The starting design was a nanobody that sat against the strands and loops of its target, the UPF0102 protein DCY57_08090 from Bacteroidota, using all three CDRs and part of its framework.

Target sequence: MPSKTQHKGSVGEHLVAKWLQEKGYLLLESNYRYLKAEIDLIMIQPPQRGGPVGDLVFIEVKWRRHADFAPPEAAVTLAKQRRLIQAAAAFMRERRLEASCCQFDVIALTGEGASLSIEHYESAFLG

Starting nanobody: EVQLVESGGGLVQAGGSLRLSCVASGITIGNELHAWYRQPPGNERDWVATIIGDATNQADSVKGRFTVSRDNAKNTLYLQMNSLEPEDTATYYCWDYANQIWGQGTLVTVSS

Predicted starting complex, target first:
């Protein structure tokens, strides 16, 4: 169960995962839960210099039907940020990755169908 | 005592294949991060491949030719090496990220 992505109908998360995999990201986990937090995707960036592993990336996927003025990072409250940081730390202990560099990204999906756009906000907040 | 022991090296003709094994004792390989490195004669160690959970990645120089895998029932990592080239000649090491330990190495020699 923990090693398999549970497919429960989140189209946005699947689109983002495939989009990032085409860019060389490796998917470790989907919908990782710890206490009251859920991390949408946990991935590893492509290694920058061909090292053993790139940076660990914890990803929040946000679906927006319309363009908004608010930056996507503002949609993650400080309380939610703390919970996500706690969940990320738990994942890193579970997989023995405490020495890895990590970052928290937001990926926003805007529109539908042929007009769908994807915006990737790297390091949207600090852990 | 935590140990990683590589085996399966040897002399092989260019174009041939070898399968390297890395047996762990004192730790469980599990879903944790492990890697294969190699040290060509007179050179520094170079990263070859990484495995963590079900995810794998390889250096560009071996992509499509080398495959990393594991068998948790045997607590063993594998490196399948196909289409070997003389430039692949090196001592191959497995590496455990969490404990920062190396195996003793196994020599692979690829002749033209």
């Amino acid at each position: 169960m923990p090693s398999k992505t549970q497919h429960k109908g989140s189209v946005g998360e699947h689109l983002v995962a495939k989009w990032l995999q085409e860019k060389g990201y490796l998917l470790l986990e989907s919908n990782y839960r710890y206490l009251k937090a859920e991390i949408d995707l946990i991935m590893i960036q492509p290694p920058q210099r061909g090292g053993p592993v790139g940076d660990l990336v914890f990803i929040e996927v946000k679906w927006r039907r319309h363009a908004d003025f608010a930056p996507p990072e503002a949609a993650v409250t400080l309380a939610k940020q703390r919970r996500l940081i706690q969940a990320a730390a738990a994942f890193m202990r579970e997989r023995r990755l405490e020495a890895s560099c990590c970052q928290f990204d937001v990926i926003a999906l805007t529109g539908e169908g042929a007009s769908l756009s994807i915006e990737h906000y790297e390091s949207a907040f600090l852990g | 005592e935590v140990q990683l022991v590589e085996s399966g090296g040897g002399l092989v003709q260019a174009g041939g294949s070898l399968r390297l094994s890395c047996v762990a004792s004192g730790i469980t390989i599990g879903n944790e991060l492990h890697a294969w490195y190699r040290q060509p004669p007179g050179n520094e160690r170079d990263w070859v491949a990484t495995i963590i959970g079900d995810a794998t990645n390889q250096a560009d120089s071996v992509k499509g030719r080398f495959t990393v895998s594991r068998d948790n029932a045997k607590n063993t990592l594998y490196l399948q090496m196909n289409s070997l080239e003389p430039e692949d000649t090196a001592t191959y090491y497995c590496w455990d990220y969490a404990n920062q330990i190396w195996g003793q190495g196994t020599l692979v020699t690829v002749s033209s």

With each chain numbered sequentially, CDR2 lay against the target's Leu26, Leu28 and Leu97, and framework residue Trp47 met target Pro52. CDR1 and CDR3 gathered around target Arg96 and Leu97. Every structure and change in binding described here was computed, not measured. Each design was built on, and compared with, the best so far: the incumbent.

The first design changed threonine 50 to tyrosine in CDR2, where the threonine hydrogen-bonded to the backbone of target Pro52. The mutation was predicted to be deleterious. No reliable binding arrangement emerged, perhaps because a rigid aromatic ring was hard to accommodate here.

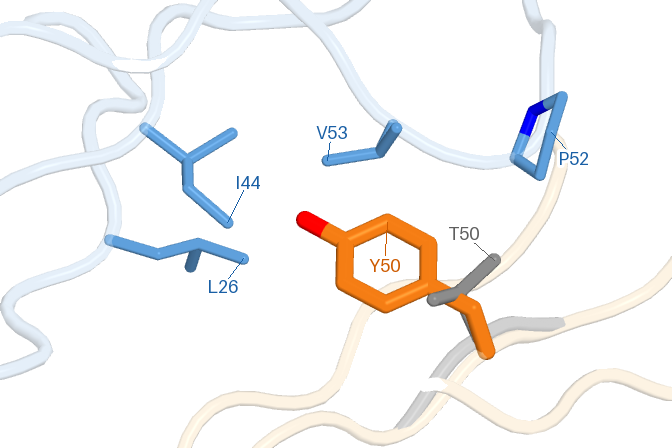
Threonine 50 to tyrosine, laid onto the earlier design's pose near target Leu26, Ile44, Pro52 and Val53, with the old side chain gray, the new one orange and target residues blue. The close-ups each come from a single predicted structure, whose polar contacts are dashed; the text follows the consensus of the predictions, so the two can differ.

Next came glutamine 100 to glutamate, at a CDR3 position with no consistent target contact. The prediction was deleterious, and the nanobody's placement became uncertain. The mutation added a negative charge, but the contacts did not explain the loss.

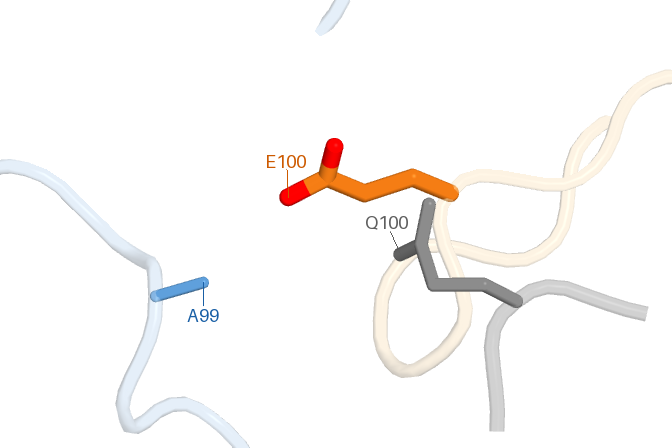
Glutamine 100 to glutamate, beside target Ala99.

Asparagine 99 to tryptophan replaced a CDR3 residue that hydrogen-bonded to target Arg96. It was predicted to be deleterious, with no dependable model of the complex. Trading a small polar partner for a bulky ring may have cost that bond.

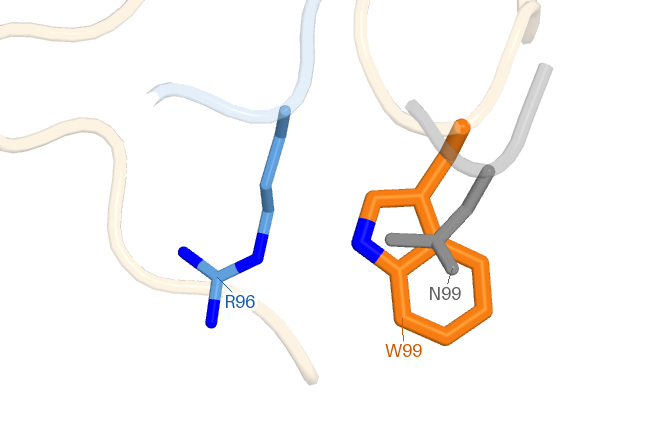
Asparagine 99 to tryptophan, beside target Arg96.

One design combined leucine 33 to glutamine, isoleucine 52 to leucine, threonine 56 to isoleucine and alanine 98 to threonine. Leu33 had rested on target Val53 and Leu97, Ile52 on target Leu28 and Leu97, and Ala98 on target Arg96, while Thr56 only grazed target Leu26. The set was predicted to be strongly deleterious and gave no trustworthy pose. Disturbed hydrophobic packing was a plausible cause, though no single mutation could be blamed.

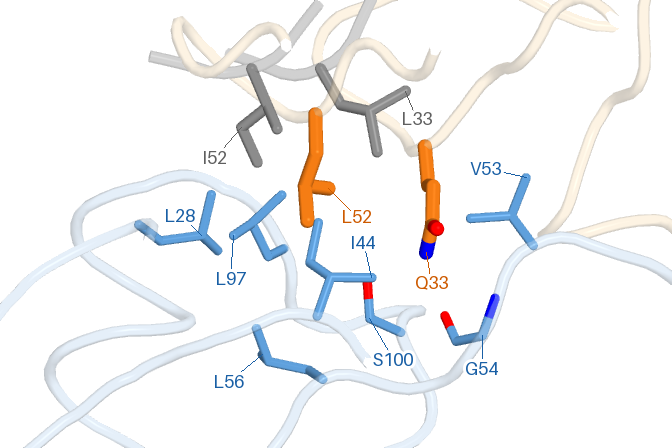
Isoleucine 52 to leucine and leucine 33 to glutamine, with target residues including Leu28, Val53 and Leu97.

Alanine 98 to tryptophan enlarged the CDR3 side chain lying against target Arg96. This was predicted to be deleterious, and the binding arrangement was unresolved. The ring may have needed more room than was available.

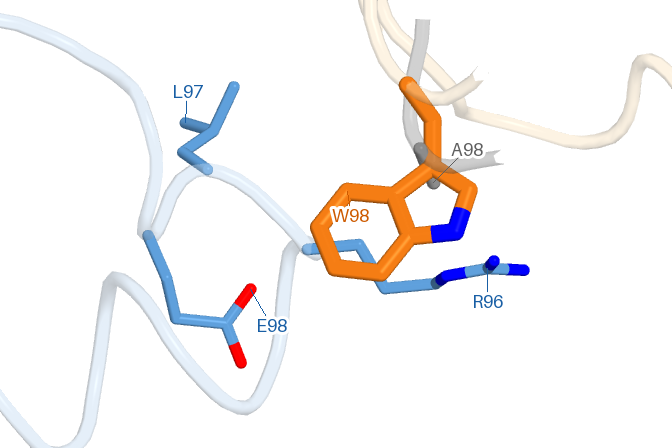
Alanine 98 to tryptophan, near target Arg96, Leu97 and Glu98.

Alanine 98 to valine altered the same contact with target Arg96. Predicted to be strongly beneficial, this design became the incumbent. Valine kept the contact, and framework residue Tyr37 gained a hydrogen bond to the backbone of target Pro52. A compact, branched side chain probably suited the nonpolar stem of the arginine.

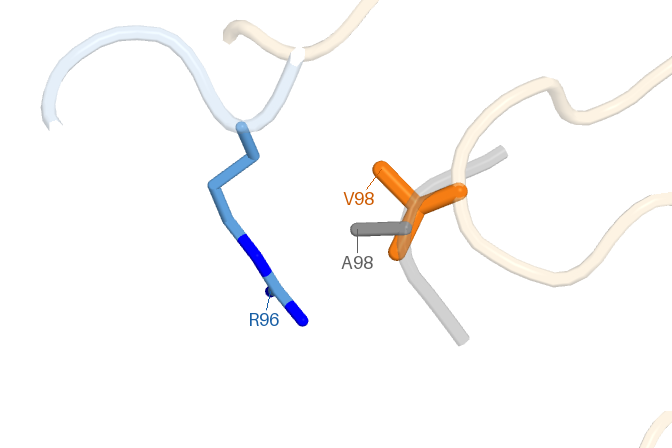
Alanine 98 to valine, against target Arg96.

With Val98 in place, alanine 55 to lysine changed a CDR2 residue that touched target Leu26. The predicted effect was deleterious. Lysine still met Leu26, so it may have brought charge and flexibility to a hydrophobic spot without enough in return.

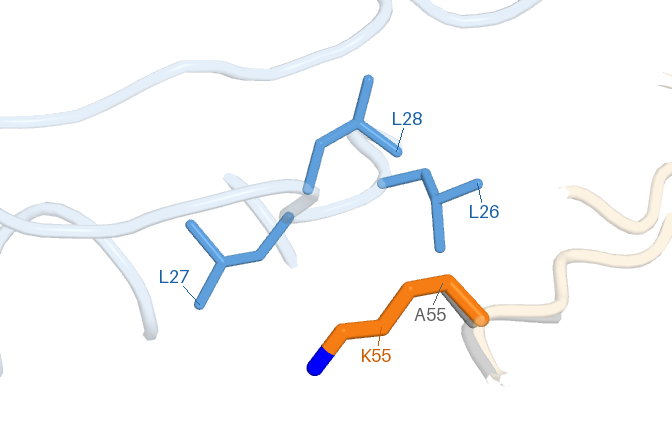
Alanine 55 to lysine, near target Leu26, Leu27 and Leu28.

In CDR1, glutamate 32 to valine replaced a side chain that lay against target Arg96 and formed a salt bridge with it. The mutation was predicted to be strongly deleterious. Valine preserved the packing but could not pair with the charge, which likely mattered in this incumbent.

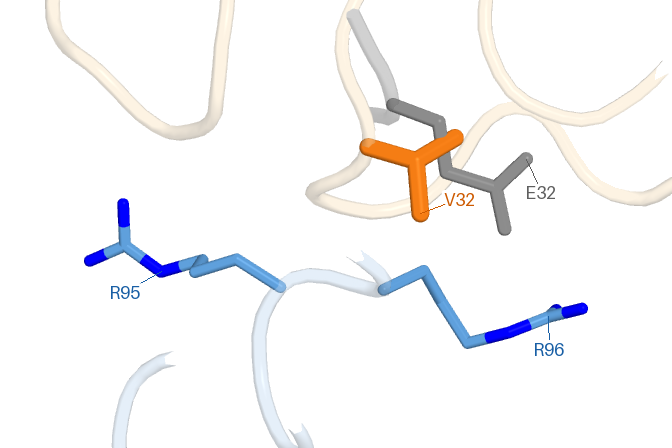
Glutamate 32 to valine, near target Arg95 and Arg96.

Asparagine 57 to isoleucine followed, in CDR2. The asparagine had hydrogen-bonded to the backbone of target Gly24 and leaned on target Leu26. The design was predicted to be strongly deleterious and could not be placed with confidence. Isoleucine has no polar side-chain group, suggesting that the backbone bond was an important anchor.

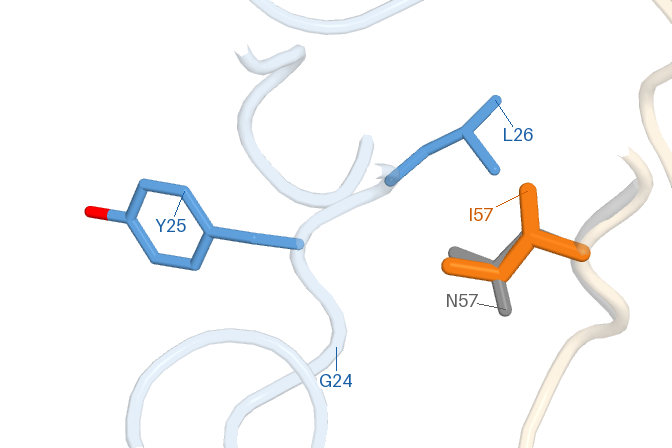
Asparagine 57 to isoleucine, laid onto the earlier design's pose beside target Gly24, Tyr25 and Leu26.

Valine 98 to proline revisited the contact with target Arg96, and the prediction was strongly deleterious. Proline hardly reached the arginine, and its constrained backbone may also have distorted CDR3.

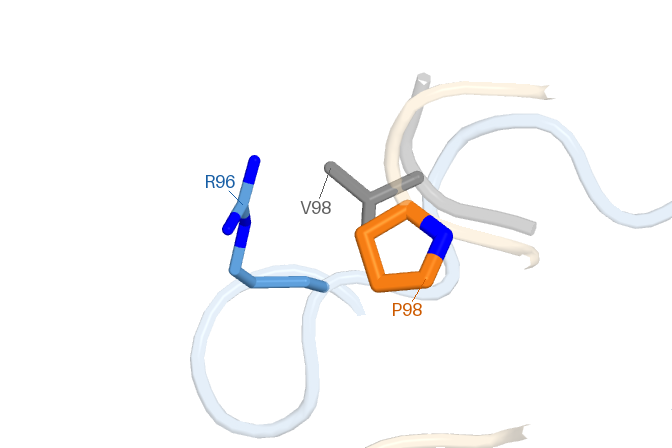
Valine 98 to proline, beside target Arg96.

Threonine 50 to asparagine changed a residue that, in the incumbent, only brushed target Leu26 and Val53. It was predicted to be deleterious. Asparagine met target Leu26 and hydrogen-bonded to the backbone of target Leu27, but the nanobody sat differently. A polar amide may have been a poor match for the original hydrophobic surroundings.

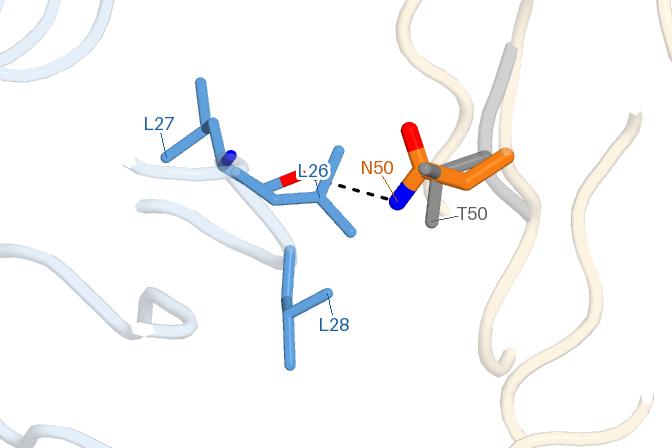
Threonine 50 to asparagine, with the old binder laid onto the new pose near target Leu26, Leu27 and Leu28.

Threonine 50 to methionine started from the same light contact with target Leu26 and Val53. This mutation was predicted to be beneficial and was carried forward. Methionine nestled against target Leu26, Ile44, Pro47 and Val53. The nanobody's Trp47 also gained target Val53, while its Tyr37 lost hold of target Pro52. A pliable nonpolar chain apparently filled a patch that suited neither tyrosine nor asparagine.

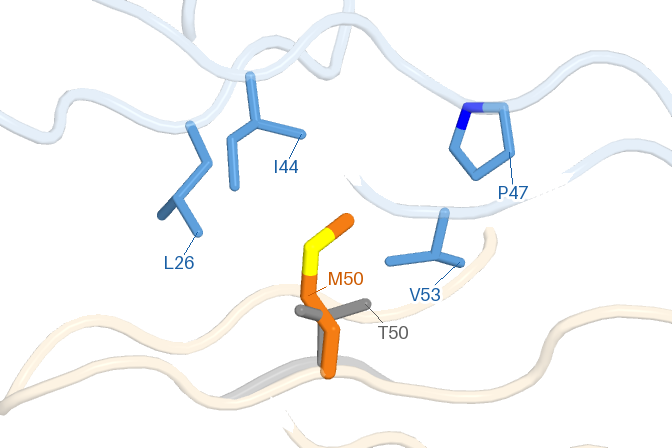
Threonine 50 to methionine, among target Leu26, Ile44, Pro47 and Val53.

Tyrosine 97 to aspartate replaced a well-connected CDR3 residue. The tyrosine had rested on target Leu97 and Ala99, hydrogen-bonding to their backbones and to target Ser100. The change was predicted to be deleterious. Aspartate only skimmed that loop and target Val53. The nanobody's Trp47 lost target Val53, although its Tyr37 gained bonds to the backbone of target Gly51 and Pro52. The carboxylate may have lacked a suitable partner.

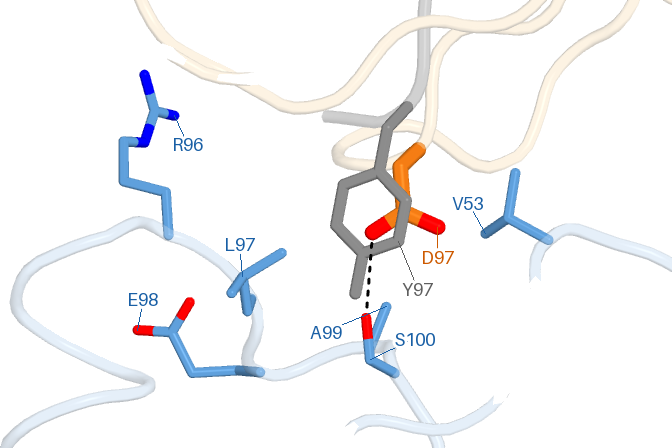
Tyrosine 97 to aspartate, near target Val53 and the stretch from Arg96 to Ser100.

Tyrosine 97 to asparagine gave up the same ring against the target loop. It was predicted to be neutral, so the incumbent stayed. Asparagine kept a hydrogen bond to target Ser100, while the nanobody's Ala35 and Gln100 picked up target Val53 and Ala99, respectively. These contacts may have compensated for the missing ring.

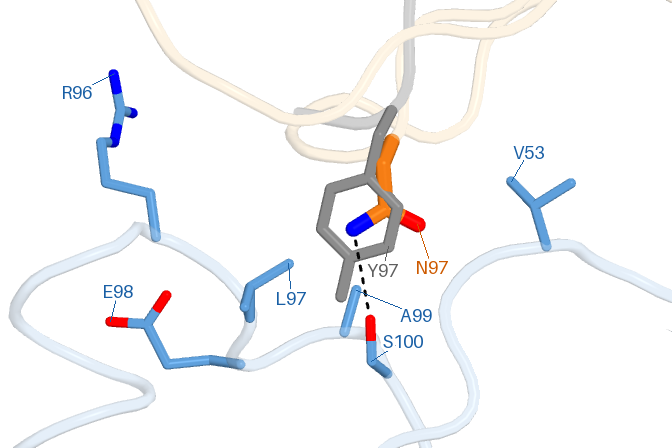
Tyrosine 97 to asparagine, near target Val53 and the stretch from Arg96 to Ser100.

Another design combined glutamate 32 to valine, methionine 50 to isoleucine, alanine 55 to lysine and tyrosine 97 to asparagine. The old residues supplied, in order, the salt bridge to target Arg96, the packing around target Ile44, a contact with target Leu26 and the bonds to the target's Leu97–Ser100 loop. Together the mutations were predicted to be beneficial, and the design became the incumbent.

Val32 lay against target Arg96, Ile50 kept target Leu26, Ile44 and Val53, Lys55 now stretched across target Leu26, Leu27 and Leu28, and Asn97 bonded to target Ser100. The nanobody's Ala35 and Gln100 again met target Val53 and Ala99, and its Tyr37 bonded to the backbone of target Gly51, while its Leu33 lost target Val53. No mutation could take the credit alone. Val32 and Lys55 had each been deleterious singly in an earlier incumbent, so their effects seemed to depend on the rest of the interface.

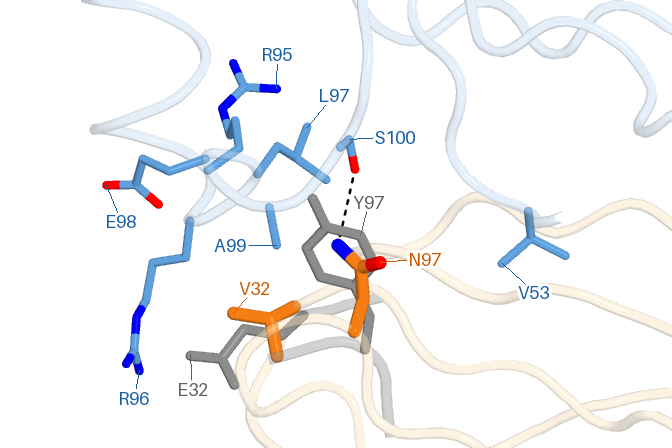
Tyrosine 97 to asparagine and glutamate 32 to valine, near target Val53 and the stretch from Arg95 to Ser100.

Threonine 56 to isoleucine changed a CDR2 residue in only glancing contact with target Leu26. The prediction was neutral, and the threonine was retained. Isoleucine made equally little contact, probably leaving its added hydrophobic surface unused.

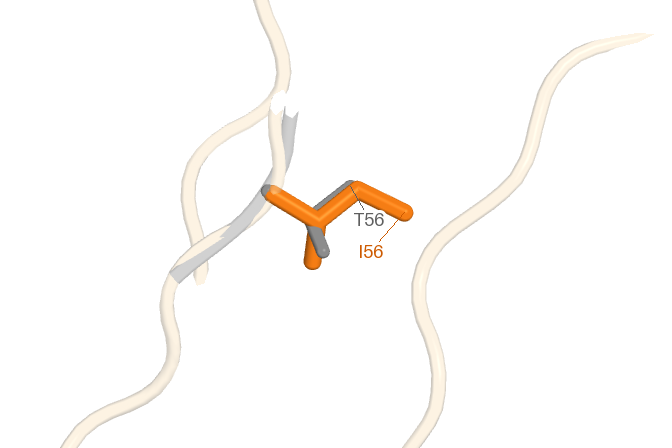
Threonine 56 to isoleucine, with no target residue close enough to be drawn.

Asparagine 97 to aspartate altered the residue that hydrogen-bonded to target Ser100. It was predicted to be deleterious. The bond disappeared, and the nanobody's Ala35 and Tyr37 lost target Val53, though its Leu33 regained that residue and Tyr37 shifted to target Pro52. Since the two side chains are nearly the same size, the likely problem was the added charge or the lost hydrogen-bond donor.

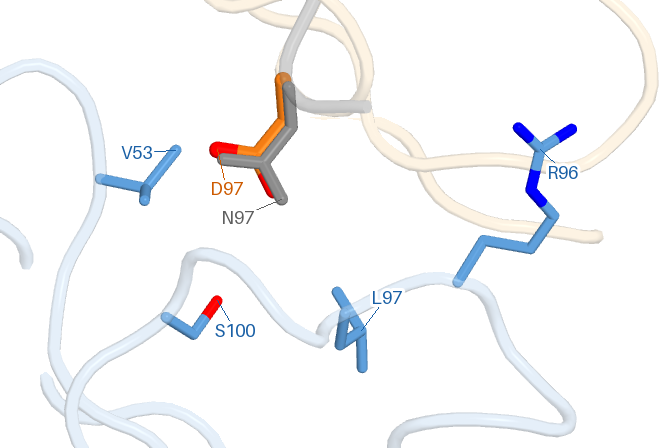
Asparagine 97 to aspartate, near target Val53, Arg96, Leu97 and Ser100.

The best design overall therefore carried Val32, Ile50, Lys55, Asn97 and Val98. Its interface was modelled with confidence, and it was predicted to bind far better than the start.

Final nanobody: EVQLVESGGGLVQAGGSLRLSCVASGITIGNVLHAWYRQPPGNERDWVAIIIGDKTNQADSVKGRFTVSRDNAKNTLYLQMNSLEPEDTATYYCWDNVNQIWGQGTLVTVSS

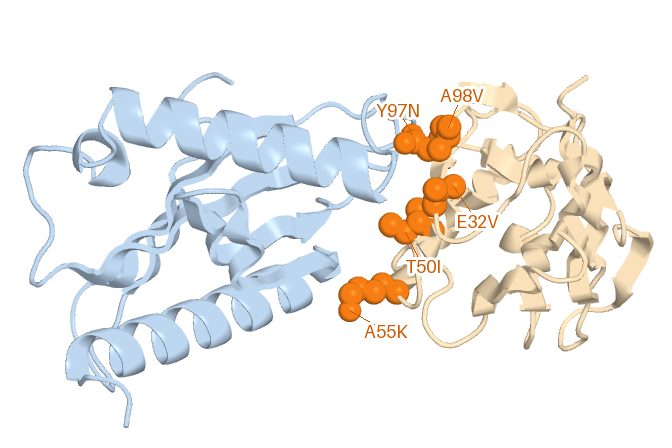
The whole final complex, with the target pale blue, the nanobody pale orange and side chains that differ from the start shown as orange spheres.

For this target, the predictions favored covering its hydrophobic Leu26, Ile44 and Val53 with a nonpolar, nonaromatic side chain at nanobody position 50: methionine, or isoleucine within the final combination. The nanobody's Ala35, Tyr37 and Trp47 added packing around target Val53, and its Leu33 and Ile52 covered target Leu97. Against target Arg96, the favored choice at position 98 was a compact valine. Glutamate served best at position 32 when compared singly, with Val32 and Lys55 supported only as part of the combination.

Around that packing, the predictions favored uncharged hydrogen-bonding groups: nanobody Asn57 for the backbone of target Gly24, and asparagine or tyrosine at position 97 for target Ser100. In the final model, framework residues Tyr37 and Asp46 also held the backbone of the target's Gly50–Val53 loop. The choices to avoid on the nanobody were large aromatic rings at 50, 98 and 99, asparagine at 50, isoleucine at 57, proline at 98, and negative charge at 97 or 100.